Biochemist: The target is a bacterial acyl carrier protein: MSTFDKVKEVIVDKLGVEEDKIETSSSFVDDLGADSLDTVELIMQLEEEFGIEIPDESAEKMTTVQQAVDYIEENQ

The starting design is an 86-residue minibinder: MEVLEELEEFLELLKFMDFEAARIYLKEVVKAMTKLVDSMKQKRKLVRLYMALDDPEIDEEELEDVMREIKREFEEIKEEKEREAQ

How does it sit?

Structural biologist: The structures and binding changes are all computed by a model, not measured. The binder's third helix lies across a mostly helical patch, where M40, K43, V47, Y50 and M51 cover target L37, V40, E41, I43, M44, D56 and A59. Binder R44 rests on target M44, forms salt bridges with E47 and D56, and hydrogen-bonds to the I54 backbone. From the second helix, K31 reaches target L37.

Biochemist: Binder K35 has no steady contact, and Y50 rests on target L37. Does K35->E + Y50->H make the binder less sticky?

Structural biologist: No, it is predicted to be stickier, and becomes the running best. H50 stays on target L37, while E35 only grazes D35 and S36. Binder K31 gains a salt bridge to target D35, and T34 settles against S36 and L37, so the second helix may sit better.

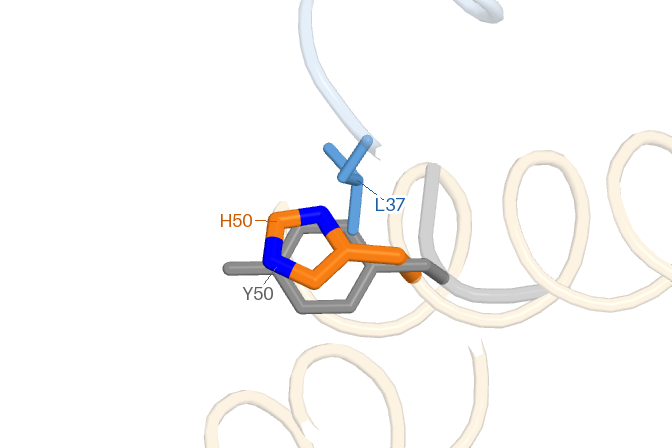
Y50->H beside target L37, with the old side chain gray, the new one orange and target residues blue. Each close-up shows one of several predicted models, with close polar atoms joined by dashes; the text follows the consensus of the predictions, so the two can differ.

Biochemist: Binder R44 pairs with target E47 and D56, and M51 brushes E41. Is R44->E + M51->N a better binder than the running best?

Structural biologist: No, it is predicted to be far poorer. N51 hydrogen-bonds to target E41, but E44 loses the salt bridges and backbone bond and puts negative charge near E47. The charge reversal is the likely culprit.

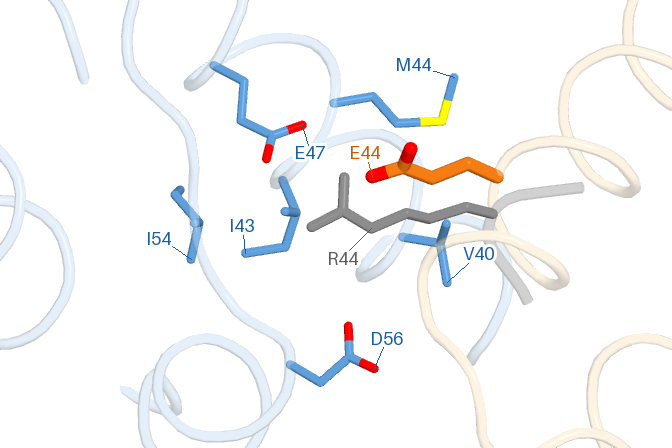
R44->E with target M44, E47, I54 and D56.

Biochemist: Binder T34 lies against target S36 and L37, while K43 bonds to S36 and rests on V40. Is T34->F + K43->T an improvement?

Structural biologist: No, a large predicted step backward. The binder cannot be placed reliably, so there are no new contacts to interpret. Crowding by the ring or the shorter reach of threonine could be responsible.

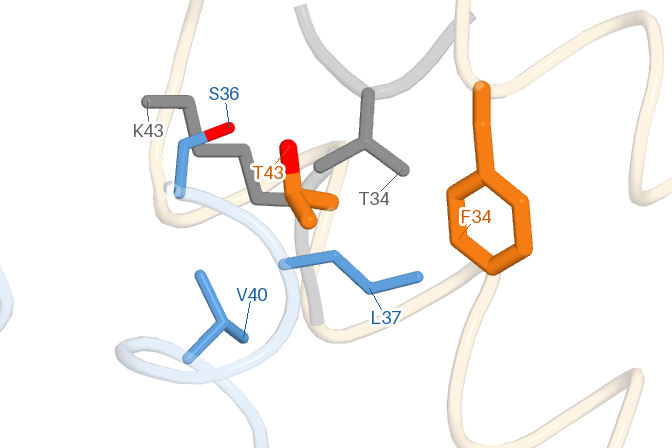
T34->F + K43->T with target S36, L37 and V40.

Biochemist: Binder K31 meets target D35 and L37, and V47 contacts V40, E41 and M44. True or false: K31->R + V47->A would favor binding.

Structural biologist: True, by a large predicted margin, making this the running best. R31 forms salt bridges with both target D35 and D38, which suits arginine's broad charged tip. A47 rests on target M44, and H50 gains a hydrogen bond to E41. Alanine may let the helix approach more closely, though either substitution could carry the gain.

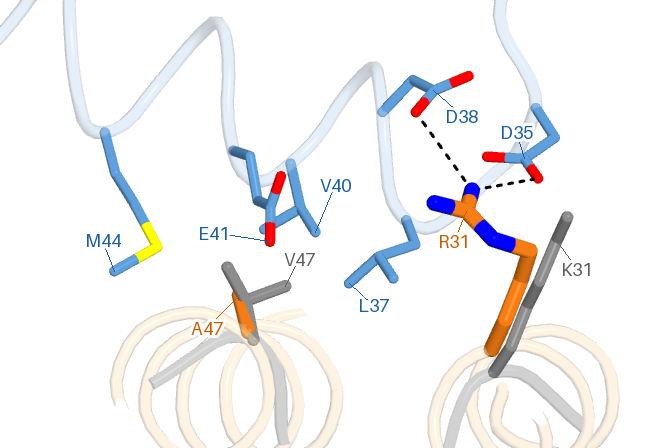
K31->R + V47->A with target D35, L37, D38, V40, E41 and M44.

Biochemist: Binder F16, A32 and V37 have no steady target contacts. Does F16->Y + A32->V + V37->A make it less sticky?

Structural biologist: No, it is predicted to be stickier, and all three carry forward into the running best. The new side chains also lack steady contacts, so the interface does not explain the gain.

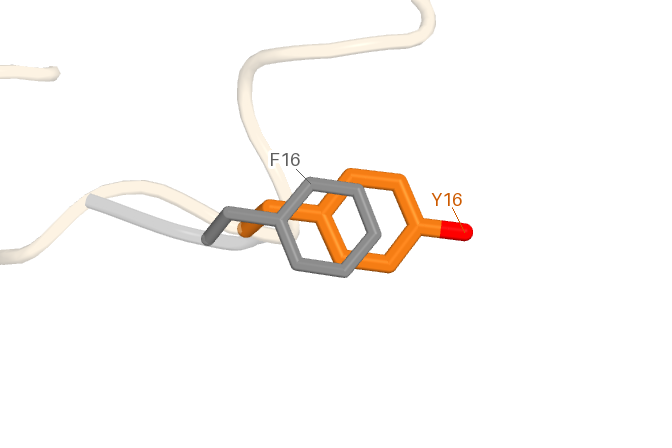
F16->Y, with no target residue close enough to draw.

Biochemist: In the running best, E35 rests on target S36 and bonds to its backbone, despite nearby D35. Binder M40 spans target V40, D56, A59 and E60. Is E35->K + M40->T a better binder?

Structural biologist: No, it is predicted to be poorer. K35 loses the backbone bond. T40 hydrogen-bonds to target E60 but leaves V40 and A59, and binder A47 also loses its contact with V40. A new polar bond apparently cannot offset these losses.

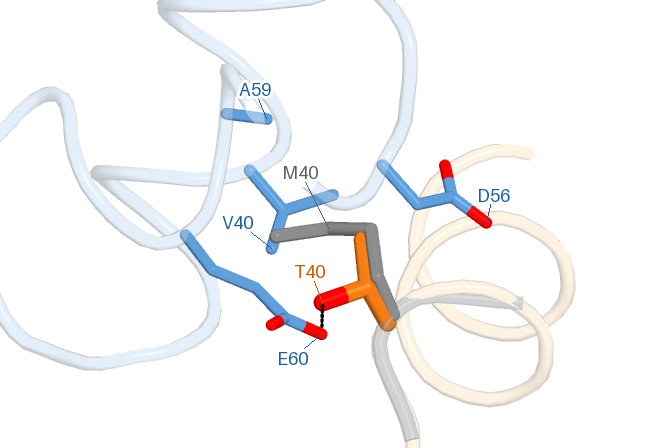
M40->T with target V40, D56, A59 and E60.

Biochemist: Binder M17 and K27 have no steady contacts, and K41 skims target D56. Is M17->A + K27->M + K41->E an improvement?

Structural biologist: No, the prediction is roughly equal, so the running best stands. A17 and M27 form no lasting contacts, and E41 only skims target D56. Binder position 41 seems too peripheral for its charge to matter much.

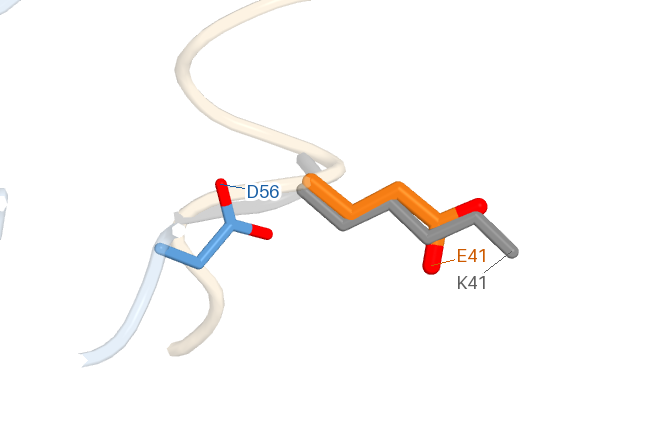
K41->E beside target D56.

Biochemist: Binder T34 and E35 both hydrogen-bond with target S36, and A47 rests on V40 and M44. True or false: T34->Y + E35->Y + A47->T would favor binding.

Structural biologist: False; it is predicted to disfavor binding strongly. Y34 still meets target S36 and L37, and T47 adds contact with E41. But Y35 gives up S36, binder K43 loses S36 and V40, and R31 no longer lies against D35. The added bulk may push the partners apart.

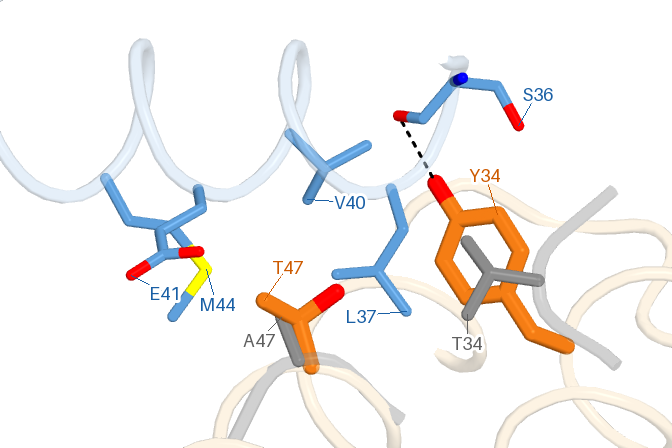
A47->T + T34->Y with target S36, L37, V40, E41 and M44.

Biochemist: Binder K41 skims target D56, while H50 rests on L37 and bonds to E41. Does K41->H + H50->Q make it less sticky?

Structural biologist: No, it is predicted to be about equally sticky, and is not kept. H41 remains marginal, and binder D54 comes near the like charge of target E41. Q50 keeps target L37 without the hydrogen bond, suggesting that bond is dispensable.

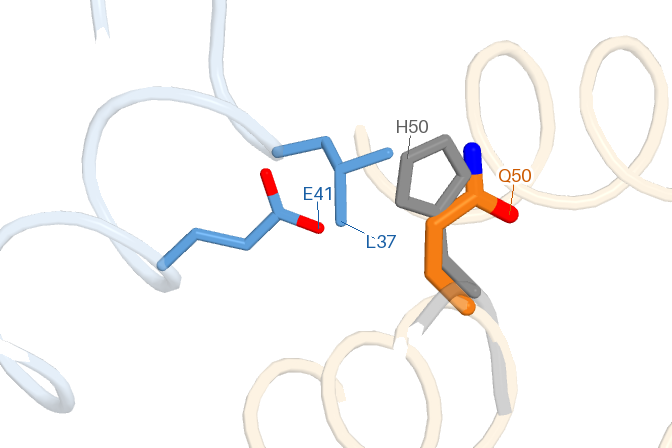
H50->Q with target L37 and E41.

Biochemist: Binder E35 holds target S36, M40 stretches from V40 to E60, and R44 pairs with E47 and D56. Is E35->K + M40->L + R44->N a better binder?

Structural biologist: No, far poorer in the prediction. K35 lies against target D35 instead, and L40 keeps only D56 and E60. N44 still meets target M44 and hydrogen-bonds to D56, but being short and neutral, it cannot form salt bridges. All three losses may contribute.

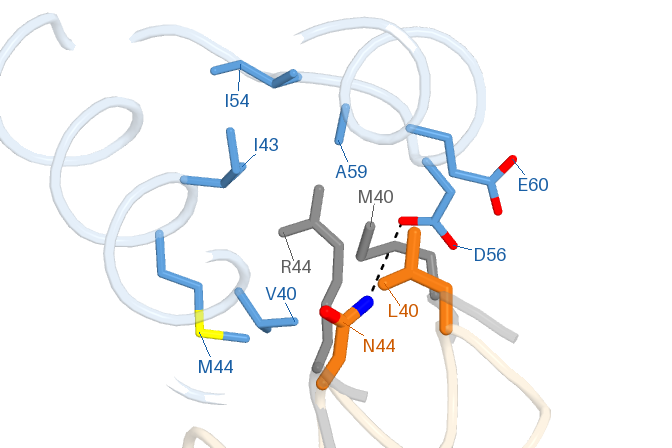
R44->N + M40->L with target V40, M44, I54, D56, A59 and E60.

Biochemist: Binder R31 pairs with target D35 and D38, and M40 covers V40, D56, A59 and E60. Is R31->Q + M40->Q an improvement?

Structural biologist: No, a large predicted step backward. Q31 keeps target L37 and hydrogen-bonds to D35, but the salt bridges vanish. Binder Q40 and A47 both lose target V40. Glutamine probably lacks the charge needed at one position and the nonpolar tip needed at the other.

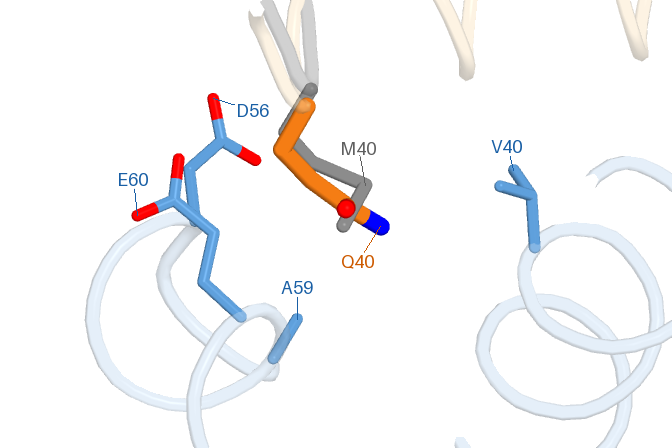
M40->Q with target V40, D56, A59 and E60.

Biochemist: Binder R31 and R44 engage the target's acids, and E35 bonds to its S36 backbone. True or false: R31->K + E35->L + R44->W would favor binding.

Structural biologist: False; binding is predicted to suffer greatly. No trustworthy arrangement emerges, so the cause is uncertain, though a bulky, uncharged tryptophan seems ill suited to target E47 and D56.

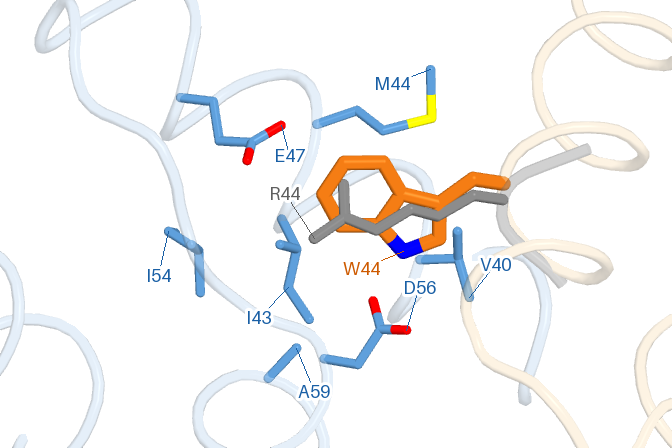
R44->W with target M44, E47, I54 and D56.

Biochemist: Binder E35 holds target S36, K41 brushes D56, and R44 pairs with E47 and D56. Does E35->Q + K41->Y + R44->E make it less sticky?

Structural biologist: Yes, much less sticky in the prediction. Q35 and Y41 make only glancing contacts. E44 faces the like charge of target D56, and binder M40 loses V40, A59 and E60. Repulsion may be dislodging this end of the helix.

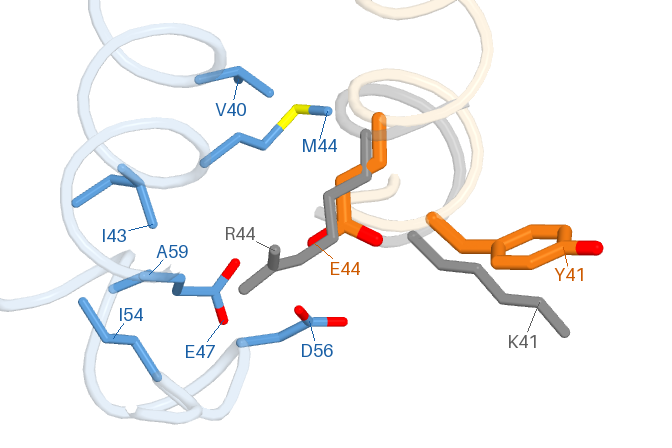
R44->E + K41->Y with target V40, M44, E47, D56 and A59.

Biochemist: Binder R31 pairs with target D35 and D38, T34 meets S36 and L37, and A47 rests on V40 and M44. Is R31->M + T34->Q + A47->V a better binder?

Structural biologist: No, it is predicted to be far poorer. M31 has no salt bridges, Q34 loses the hydrogen bond to target S36, and binder E35 leaves S36 too. V47 adds target L37 and E41, but that wider contact evidently cannot make up for a loosened second helix.

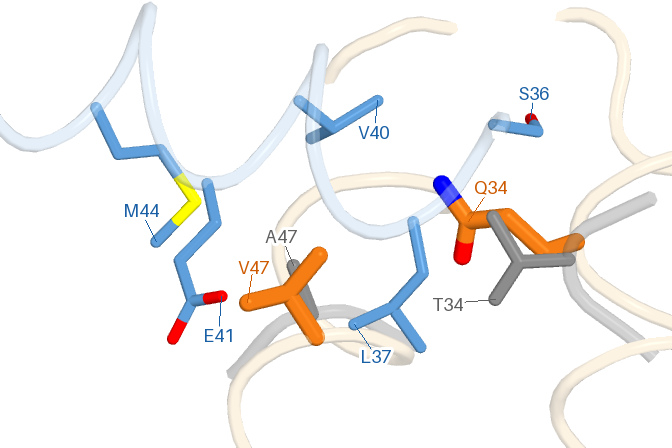
A47->V + T34->Q with target S36, L37, V40, E41 and M44.

Biochemist: Binder M40 spans target V40 to E60, H50 meets L37 and E41, and E62 has no steady contact. Is M40->A + H50->Y + E62->Q an improvement?

Structural biologist: No, a predicted step backward. A40 reaches only target D56, Y50 keeps L37 without bonding to E41, and Q62 stays clear. Since that bond seemed dispensable earlier, losing methionine's reach is the likelier cause.

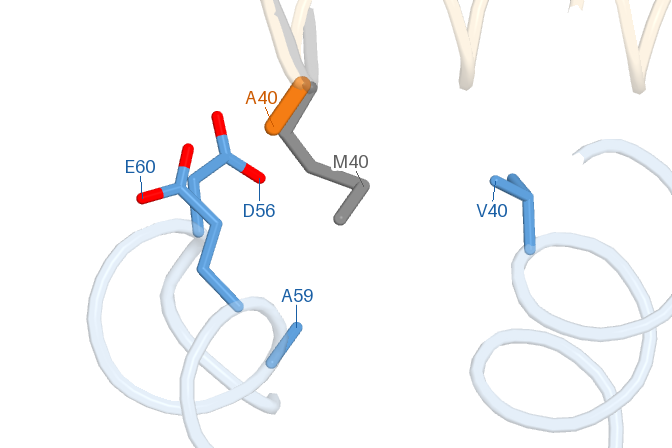
M40->A with target V40, D56, A59 and E60.

Biochemist: Binder T34 and E35 bond with target S36, and H50 meets L37 and E41. True or false: T34->D + E35->G + H50->M would favor binding.

Structural biologist: False; it is predicted to disfavor binding strongly. D34 still bonds to target S36 and M50 keeps L37, but G35 has no steady contact and R31 no longer lies against D35. Glycine may loosen the helix, while aspartate brings negative charge toward an acidic surface.

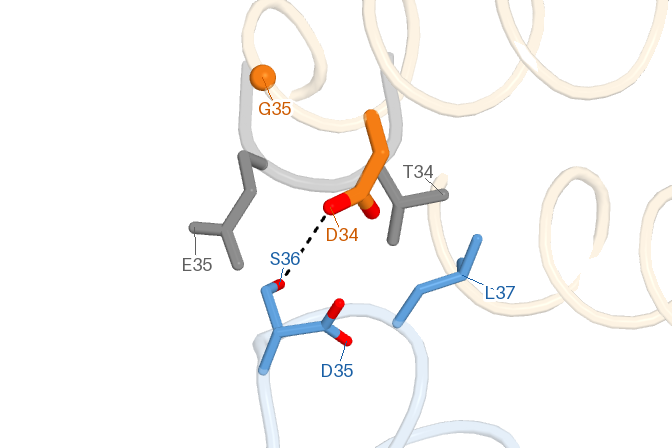
T34->D + E35->G with target D35, S36 and L37.

Biochemist: Which design comes out best, and what does this target want?

Structural biologist: The best combines F16->Y + K31->R + A32->V + K35->E + V37->A + V47->A + Y50->H. Its interface is confidently modelled, and its predicted binding is far better than the start's.

Its sequence is: MEVLEELEEFLELLKYMDFEAARIYLKEVVRVMTELADSMKQKRKLARLHMALDDPEIDEEELEDVMREIKREFEEIKEEKEREAQ

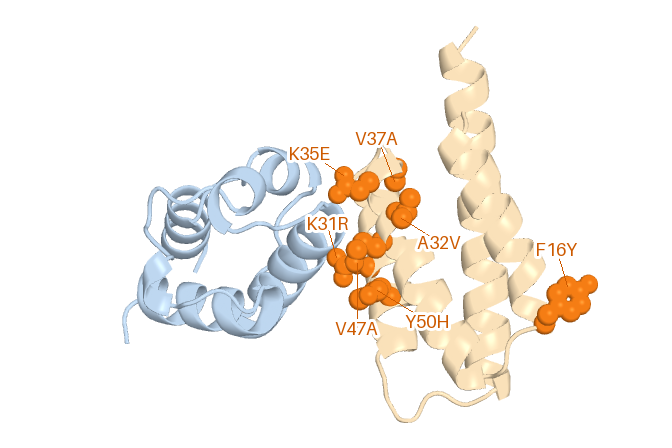
The final complex, with the target pale blue, the binder pale orange and side chains that differ from the start as orange spheres.

Structural biologist: Substitutions always came in groups, so individual roles are inferred. The predictions favor a binder that covers the target's nonpolar L37, V40 and M44 and meets the flanking acids with arginines: R31 for target D35 and D38, and R44 for E47 and D56.

They favor long, nonpolar methionine at binder position 40, small alanine at 47, and T34, E35 and K43 around target S36, even though E35 sits near a like charge. Binder H50 covers target L37, where glutamine also seems acceptable, and M51 rests on E41 and M44. Binder position 41 appears tolerant.

They disfavor replacing either arginine, putting an acid at binder 44, shortening or making polar the side chain at 40, adding bulk at 34 or 47, and giving up the hydrogen bonds to target S36.